Researcher: The starting design is an 84-residue minibinder: SLNRVLIIEAVFDLVEREFADLGLDGMIAQNNEGNEFSFAYEDKDGREIFVDVEFLNEEETEASVRVTDEDGTVLLETTLRLPQ

Its target is a methylated-DNA-[protein]-cysteine S-methyltransferase DNA binding domain-containing protein: MSGTGDETSGEFPANPEDQEGPEGPGGAEGPELPEYAERVLAVAELIPAGRVMTYGDVAEWLEEGGPRQVGRVMALYGGAVPWWRVVRADGRLLPGSELRALAHYRDEGTPLRTAPHAADDHIPRLDMRRARWDGRPD

A model of the two together, with the target as the first chain:
């Protein structure tokens, strides 16, 4: 059981062959975006002000991936694009960032819904029927 | 930065592994500038968990990660560090 060196084979958990990224990727590939990520971000940039697409809509546009894969790209790289225009299907805003998104929607005239009896501190939903972009130029 | 990408990828792997039994789907990302970043997952029942990441240094090699549910209950709290 406790063989020489053979048990130390288990001491190489950081072996590059264990699919841990090599130390070079940061240096060699640092400035490049993955091709899929570039495609997602490009769709986000096409969405007109005042319009939105769901994560699933973006995936359907690309015919690749699903809403989770789109969300991962937006989390990693979305800061340089109109990230607030890629949204949940139910129109709810993400707690913790909803005020930043809401400011953008108000600036762009993006349709919002508020329940008639909502409390004063209620964060509205997007009016998806009116806000959702069909892919045609406005 | 590359470090930011690596940390966020590690956060994805951590959360998706730790909460695999919830059947995580849907992801909503809001890209926050500076040293804080947050996003959410929906589970198969439409309930959400929220992930808040705070980078602890300017090099973005260390980050705190906090996962909470819709009631604000902390489900996970830990620190991630990139290898040397």
């Amino acid at each position: 059981m406790s063989g020489t060196g053979d048990e130390t084979s288990g001491e190489f958990p950081a072996n590059p062959e264990d699919q841990e990224g090599p130390e070079g990727p940061g240096g060699a590939e640092g400035p490049e975006l993955p091709e899929y990520a570039e495609r997602v971000l490009a769709v986000a940039e096409l969405i007109p002000a005042g319009r939105v697409m769901t994560y699933g809509d973006v995936a359907e546009w690309l015919e690749e991936g699903g809403p989770r894969q789109v969300g991962r790209v937006m989390a990693l790289y979305g800061g340089a694009v109109p990230w607030w225009r890629v949204v949940r299907a139910d129109g709810r805003l993400l707690p913790g960032s909803e005020l930043r998104a809401l400011a953008h929607y108000r600036d762009e005239g993006t349709p919002l819904r508020t329940a008639p009896h909502a409390a004063d501190d209620h964060i509205p939903r997007l009016d998806m029927r009116r806000a959702r972009w069909d892919g045609r130029p406005d | 930065s590359l470090n930011r990408v690596l940390i966020i990828e590690a956060v994805f792997d951590l959360v998706e592994r730790e909460f695999a039994d919830l059947g995580l789907d849907g992801m909503i990302a809001q890209n926050n500038e500076g040293n804080e970043f947050s996003f959410a997952y929906e589970d198969k029942d439409g309930r959400e968990i929220f992930v808040d990441v705070e980078f602890l240094n300017e090099e973005e090699t260390e980050a705190s990660v906090r996962v909470t549910d819709e009631d604000g209950t902390v489900l996970l709290e830990t620190t991630l560090r990139l290898p040397q």

How does the binder sit?

Modeller: Every structure and binding effect here is a computed prediction, not a measurement. The binder's first helix lies against target Arg72 and Leu76. Its first strand runs past target Tyr55, Ala75 and Trp83. On its third strand, Glu48 forms a salt bridge with target Arg88, and Phe50 rests on target Pro95.

Researcher: What do the binder mutations Ala29 to Gln and Tyr41 to Trp do?

Modeller: The mutant ranks worse than the start. Ala29 sat against target Ala75, with its backbone hydrogen-bonded to target Tyr55, while Tyr41, on the second strand, grazed target Arg68. Larger side chains may crowd this area, but no reliable pose emerges to show it.

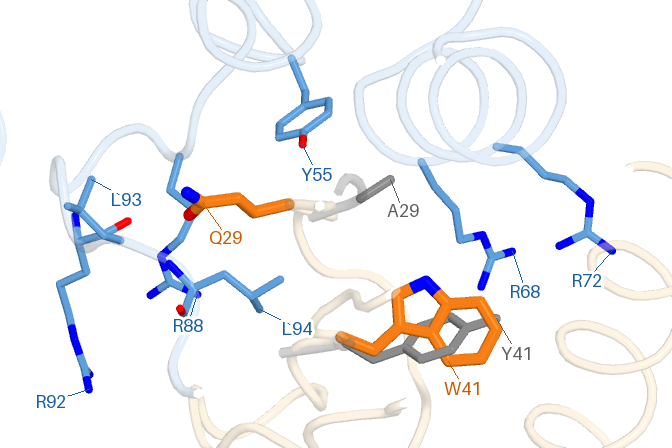
Ala29 to Gln and Tyr41 to Trp, with old side chains gray, new ones orange, and target residues including Tyr55 and Arg68 blue. In every panel, a dashed line is a polar contact in that particular model; the discussion ignores those that don't recur across predictions.

Researcher: And Ala40 to Arg with Tyr41 to Phe?

Modeller: That is predicted to weaken binding greatly. Both second-strand residues had only marginal contact, Ala40 with target Leu94. The mutant's placement is uncertain, so repulsion from nearby target arginines is just a possibility.

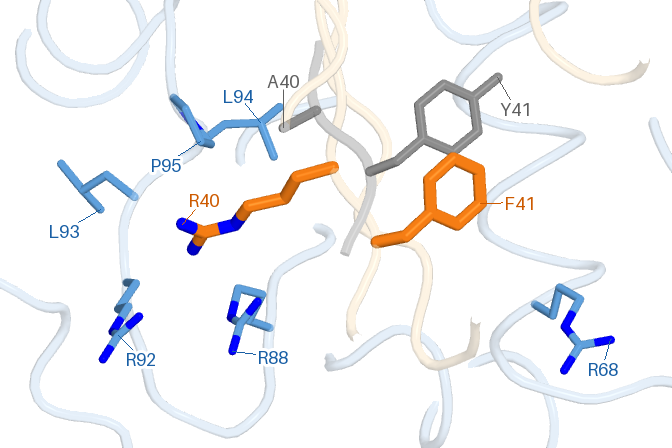
Ala40 to Arg and Tyr41 to Phe near target Arg68, Arg88, Arg92 and Leu94.

Researcher: What about Met27 to Trp and Glu48 to Trp?

Modeller: They rank far worse, with no dependable binding geometry. Loop residue Met27 lay against target Arg68, Gly71 and Arg72, and Glu48 paired with target Arg88. Either the added bulk or the lost charge could be responsible.

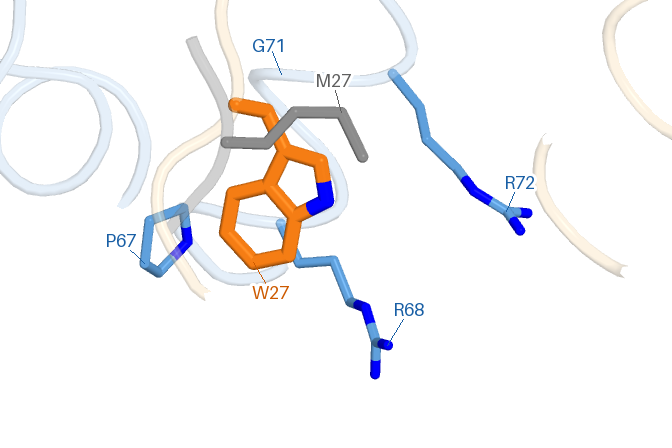
Met27 to Trp beside target Arg68, Gly71 and Arg72.

Researcher: Phe12 to Asp with Glu33 to Asp?

Modeller: The pair is predicted to destabilize the complex severely. Phe12, on the helix, covered target Arg72 and Leu76, whereas first-strand Glu33 hardly reached target Arg100. Losing the ring's hydrophobic cover seems the likelier cause, though the new contacts are unresolved.

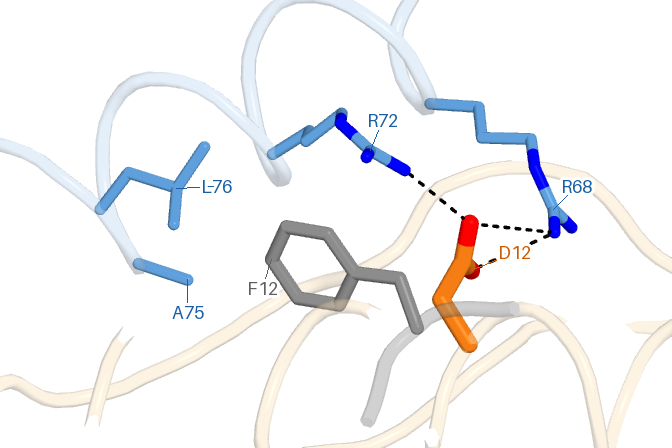
Phe12 to Asp facing target Arg72, Ala75 and Leu76.

Researcher: And Phe12 to Arg with Glu42 to Asp?

Modeller: This also ranks far worse, with no trustworthy pose, so the start remains the current lead. Second-strand Glu42 had no lasting target contact. Mutants with either charge at binder position 12 fare badly, suggesting that the surface around target Leu76 prefers a nonpolar partner.

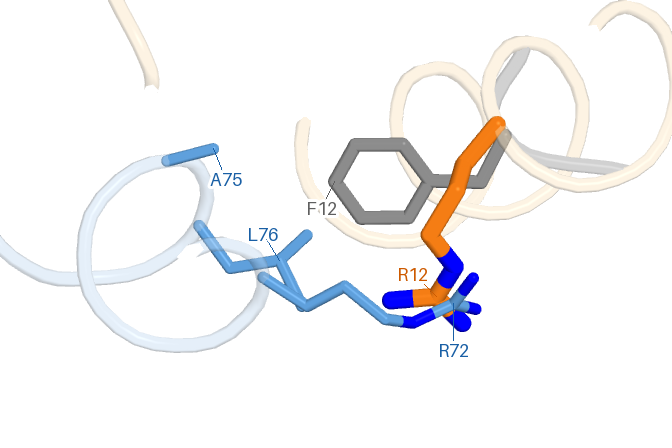
Phe12 to Arg, laid onto the earlier pose, near target Arg72, Ala75 and Leu76.

Researcher: How about Asn31 to Gly and Phe39 to Leu?

Modeller: The modelled interaction gets much stronger, making this the current lead. On the first strand, Asn31 leaned on target Gly78 and Gly79; Gly31 instead makes a backbone hydrogen bond to target Arg100. Binder Asn32 trades its bond to that arginine for one to the target's Ala75 backbone, and binder Glu33 settles against target Trp83. Second-strand Leu39, like the phenylalanine, only brushes the target. Glycine's flexibility may let the strand fit closer, but neither mutation appears alone.

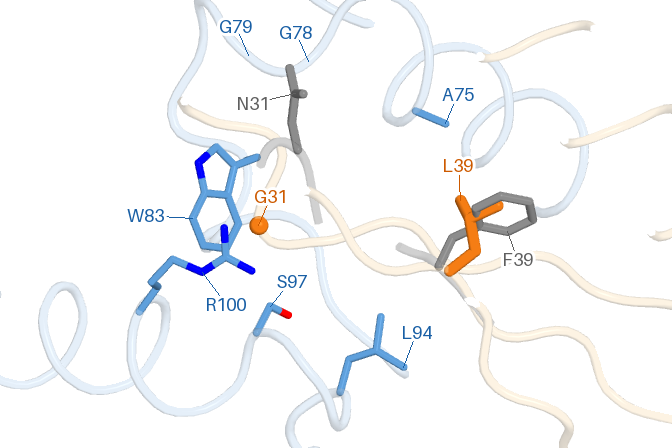
Asn31 to Gly and Phe39 to Leu among target Ala75, Trp83, Leu94 and Arg100.

Researcher: What follows from Glu36 to Leu and Asp52 to Pro?

Modeller: They are predicted to be harmful. Second-strand Glu36 gives up a salt bridge with target Arg100, and leucine merely skims target Gly96. Binder position 52 stays in faint contact with target Pro95, but proline may disturb the third strand's hydrogen bonding.

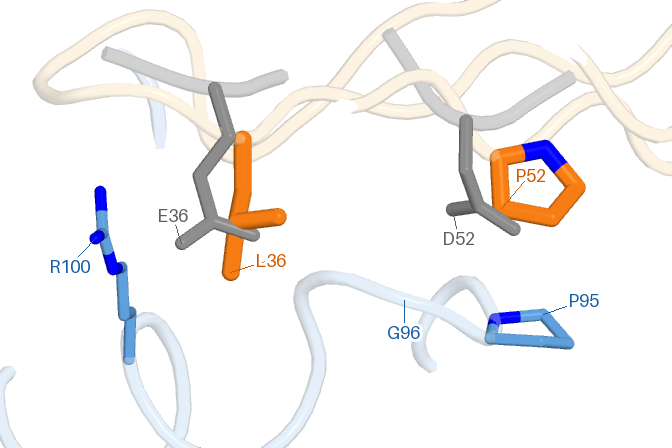
Glu36 to Leu and Asp52 to Pro near target Pro95, Gly96 and Arg100.

Researcher: Ile28 to Phe with Tyr41 to Glu?

Modeller: The mutant ranks worse. Glu41 gains a salt bridge with target Arg68, but first-strand Phe28, while still meeting target Tyr55 and Arg88, loses isoleucine's contact with target Leu94. Binder Ala29, Glu33 and Phe50 also lose packing, which may outweigh the new charge pair.

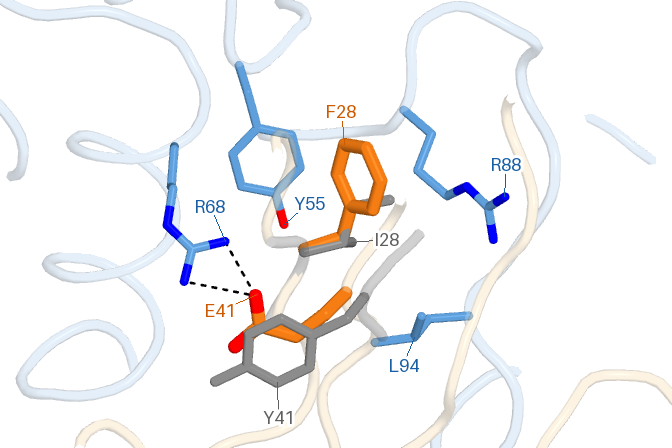
Ile28 to Phe and Tyr41 to Glu with target Tyr55, Arg68, Arg88 and Leu94.

Researcher: And Asp25 to Met with Phe37 to Pro?

Modeller: The modelled interaction gets weaker. Loop residue Asp25 had a salt bridge with target Arg68, which methionine only grazes. Binder position 37 still scarcely reaches target Ala75, though proline could distort the second strand.

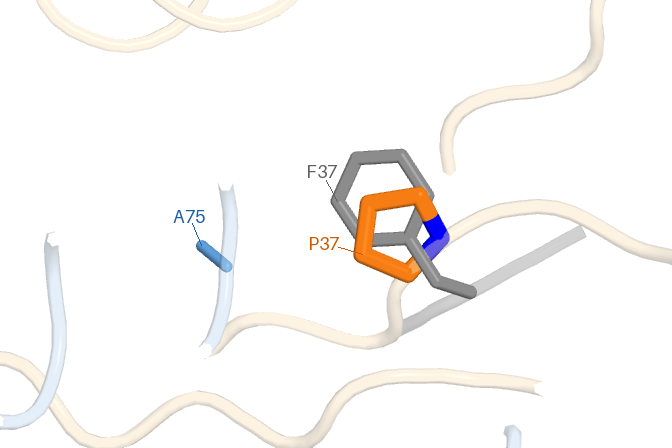
Phe37 to Pro beside target Ala75.

Researcher: What about Gly26 to Lys and Glu33 to Gln?

Modeller: They are predicted to weaken binding. Gly26 lightly touched target Arg68 from the loop, and lysine finds no stable partner. Gln33 stays against target Trp83 but lacks glutamate's hydrogen bond to it. That loss, or positive charge near the arginine, may be the cost.

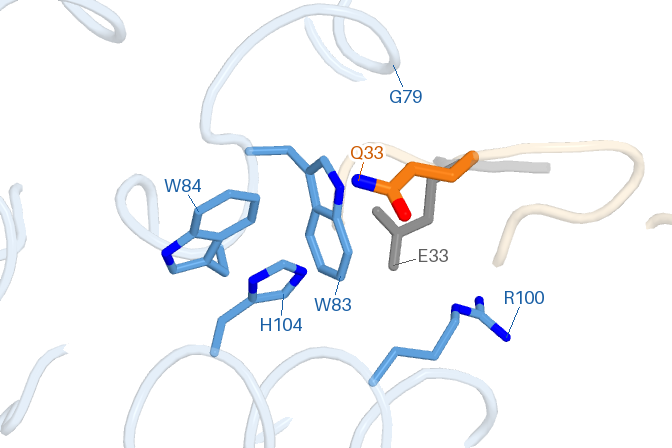
Glu33 to Gln near target Trp83, Arg100 and His104.

Researcher: Phe37 to Leu with Phe50 to Tyr?

Modeller: This ranks far better and becomes the current lead. Leu37 nestles against target Ala75, which phenylalanine hardly reached, and binder Asn32 gains contact with target Gly78. Tyr50 keeps the old ring's contacts with target Leu94 and Pro95. Leucine may fit more snugly, but the two contributions cannot be separated.

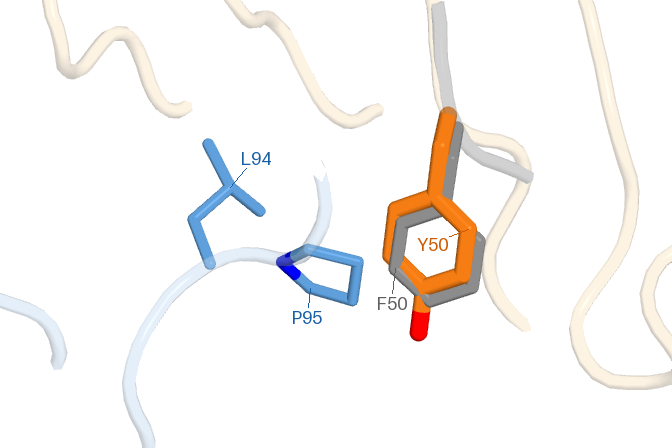
Phe50 to Tyr against target Leu94 and Pro95.

Researcher: How do Glu9 to Ile and Glu48 to Asp fare?

Modeller: They are predicted to be harmless but bring no gain, so neither is kept. On the helix, Ile9 touches target Leu76 less than glutamate did. Asp48 retains the salt bridge to target Arg88 and adds target Arg92, suggesting that either acid can serve there.

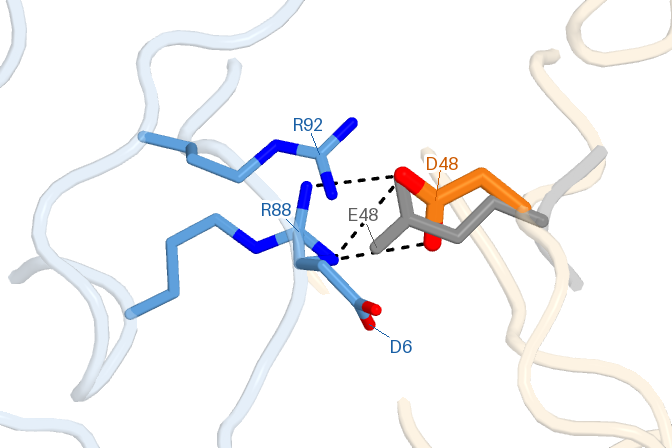
Glu48 to Asp near target Arg88 and Arg92, with the old binder laid onto the new pose.

Researcher: And Val5 to Arg with Leu39 to Ala?

Modeller: The modelled interaction gets much weaker. Arg5 keeps valine's contact with target Tyr77 and adds target Leu76, while its helix neighbor Phe12 loses that leucine. Ala39 gives up a faint contact with target Ala75, and binder Ala29 leaves target Met74. Arginine may displace the helix, or alanine may leave a cavity in the binder.

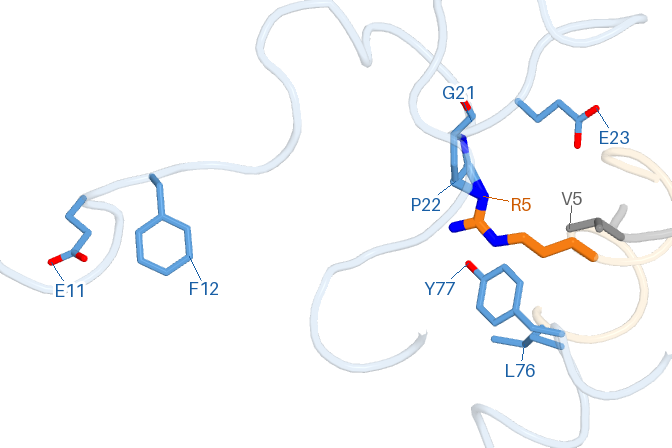
Val5 to Arg with target residues including Leu76 and Tyr77.

Researcher: What of Asp25 to Asn and Met27 to Pro?

Modeller: The pair is predicted to stabilize the complex and joins the current lead. Asn25 replaces the salt bridge to target Arg68 with a hydrogen bond, and Pro27 keeps target Arg72 while leaving target Gly71. The backbone bond to target Tyr55 passes from binder Ala29 to Gln30. Proline may stiffen the loop in a shape that reseats the following strand, though its effect is not isolated.

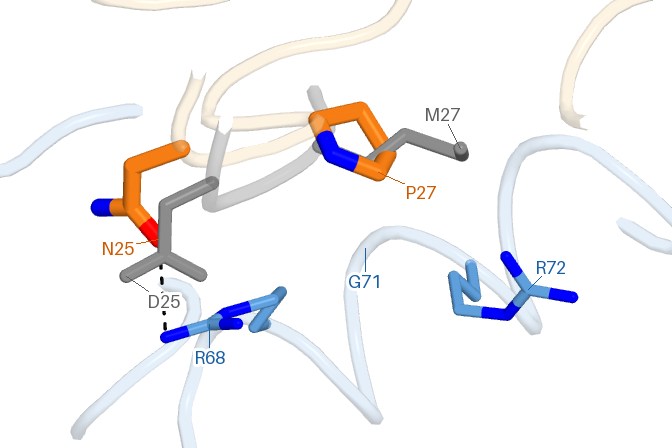
Met27 to Pro and Asp25 to Asn beside target Arg68, Gly71 and Arg72.

Researcher: Gly26 to Glu with Glu36 to Met?

Modeller: The ranking is essentially unchanged, and the current lead stays. Glu26 lies closer against target Arg68 than glycine did, but binder Asn25 loses its hydrogen bond there. Met36 rests on target Arg100 in place of the salt bridge, so that charge pair seems dispensable.

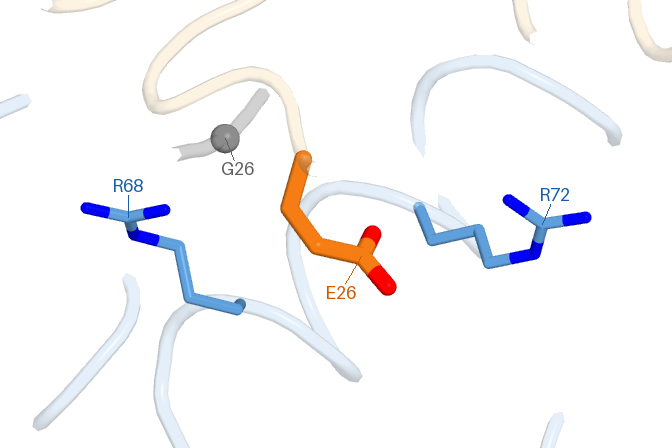
Gly26 to Glu near target Arg68 and Arg72.

Researcher: How about Ile28 to Lys and Glu48 to Phe?

Modeller: They are predicted to be very harmful. Lys28 leans on target Tyr55, which isoleucine now only brushes. Phe48 lies against target Arg88, Arg92 and Leu94 but cannot form glutamate's salt bridges. The binder shifts, and its Gln30 loses the backbone bond to target Tyr55. As with tryptophan at binder position 48, losing the acid is a plausible cause.

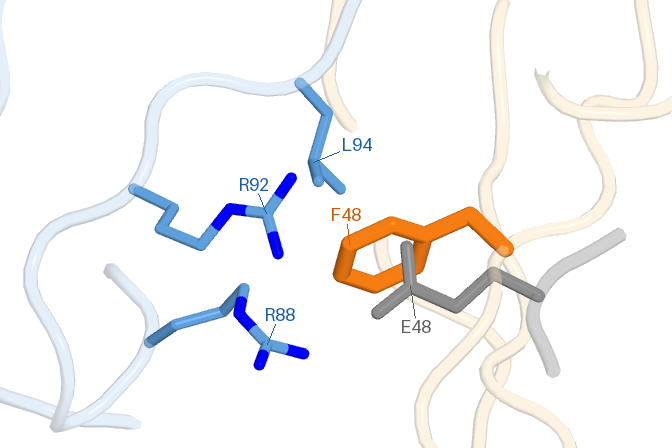
Glu48 to Phe among target Arg88, Arg92 and Leu94.

Researcher: And Gln30 to Tyr with Tyr50 to Leu?

Modeller: That mutant ranks far worse. Gln30's side chain hydrogen-bonded to target Tyr55 and the target's Trp83 backbone. Tyr30 loses these bonds, although its own backbone still holds target Tyr55. Leu50 keeps target Pro95 but loses target Leu94, and the binder moves. Either loss could matter.

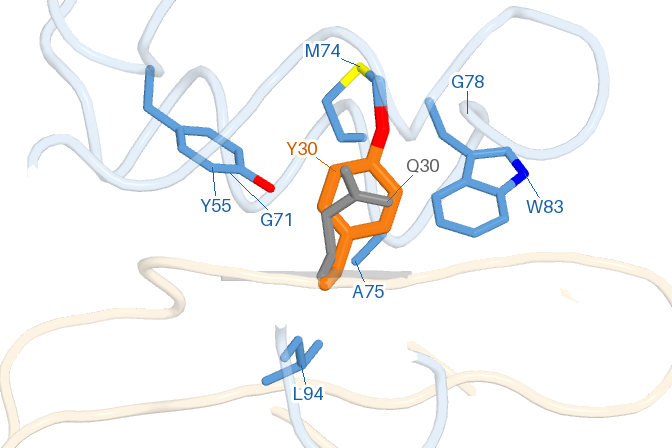
Gln30 to Tyr amid target Tyr55, Met74, Ala75 and Trp83.

Researcher: Which design ranks best overall?

Modeller: The one carrying Asp25 to Asn, Met27 to Pro, Asn31 to Gly, Phe37 to Leu, Phe39 to Leu and Phe50 to Tyr. It ranks far better than the start and has a confidently predicted interface: SLNRVLIIEAVFDLVEREFADLGLNGPIAQGNEGNELSLAYEDKDGREIYVDVEFLNEEETEASVRVTDEDGTVLLETTLRLPQ

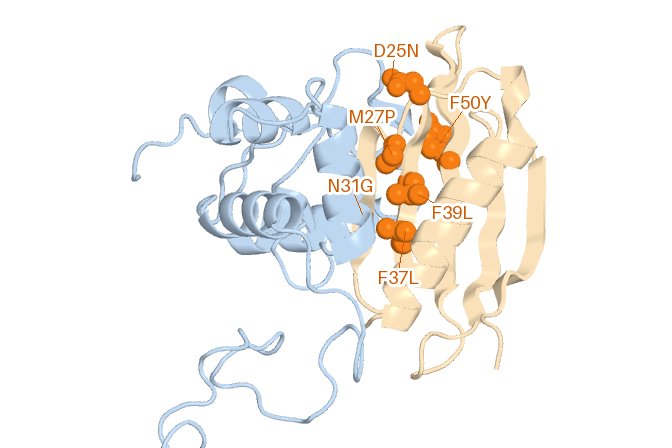
The whole final complex, target pale blue and binder pale orange, with side chains that differ from the start as orange spheres.

Researcher: What does this target want from a binder?

Modeller: The mutations come in pairs, so single-position preferences are inferences. The predictions favor hydrophobic cover over target Ala75 and Leu76, supplied by binder Ile8, Phe12 and Leu37, and an aromatic ring at binder position 50 against target Leu94 and Pro95. They favor an acid at binder position 48, facing target Arg88 and Arg92. Along the first strand they favor the hydrogen-bonding Gln30, Asn32 and Glu33, which together engage target Tyr55, Trp83 and His104. In the binder, Gly31 with Leu39, and Asn25 with Pro27, appear to support that fit.

They disfavor binders with a charge at position 12, an aromatic at 30 or 48, or proline at strand positions 37 or 52, and those that gain a salt bridge at the expense of established packing.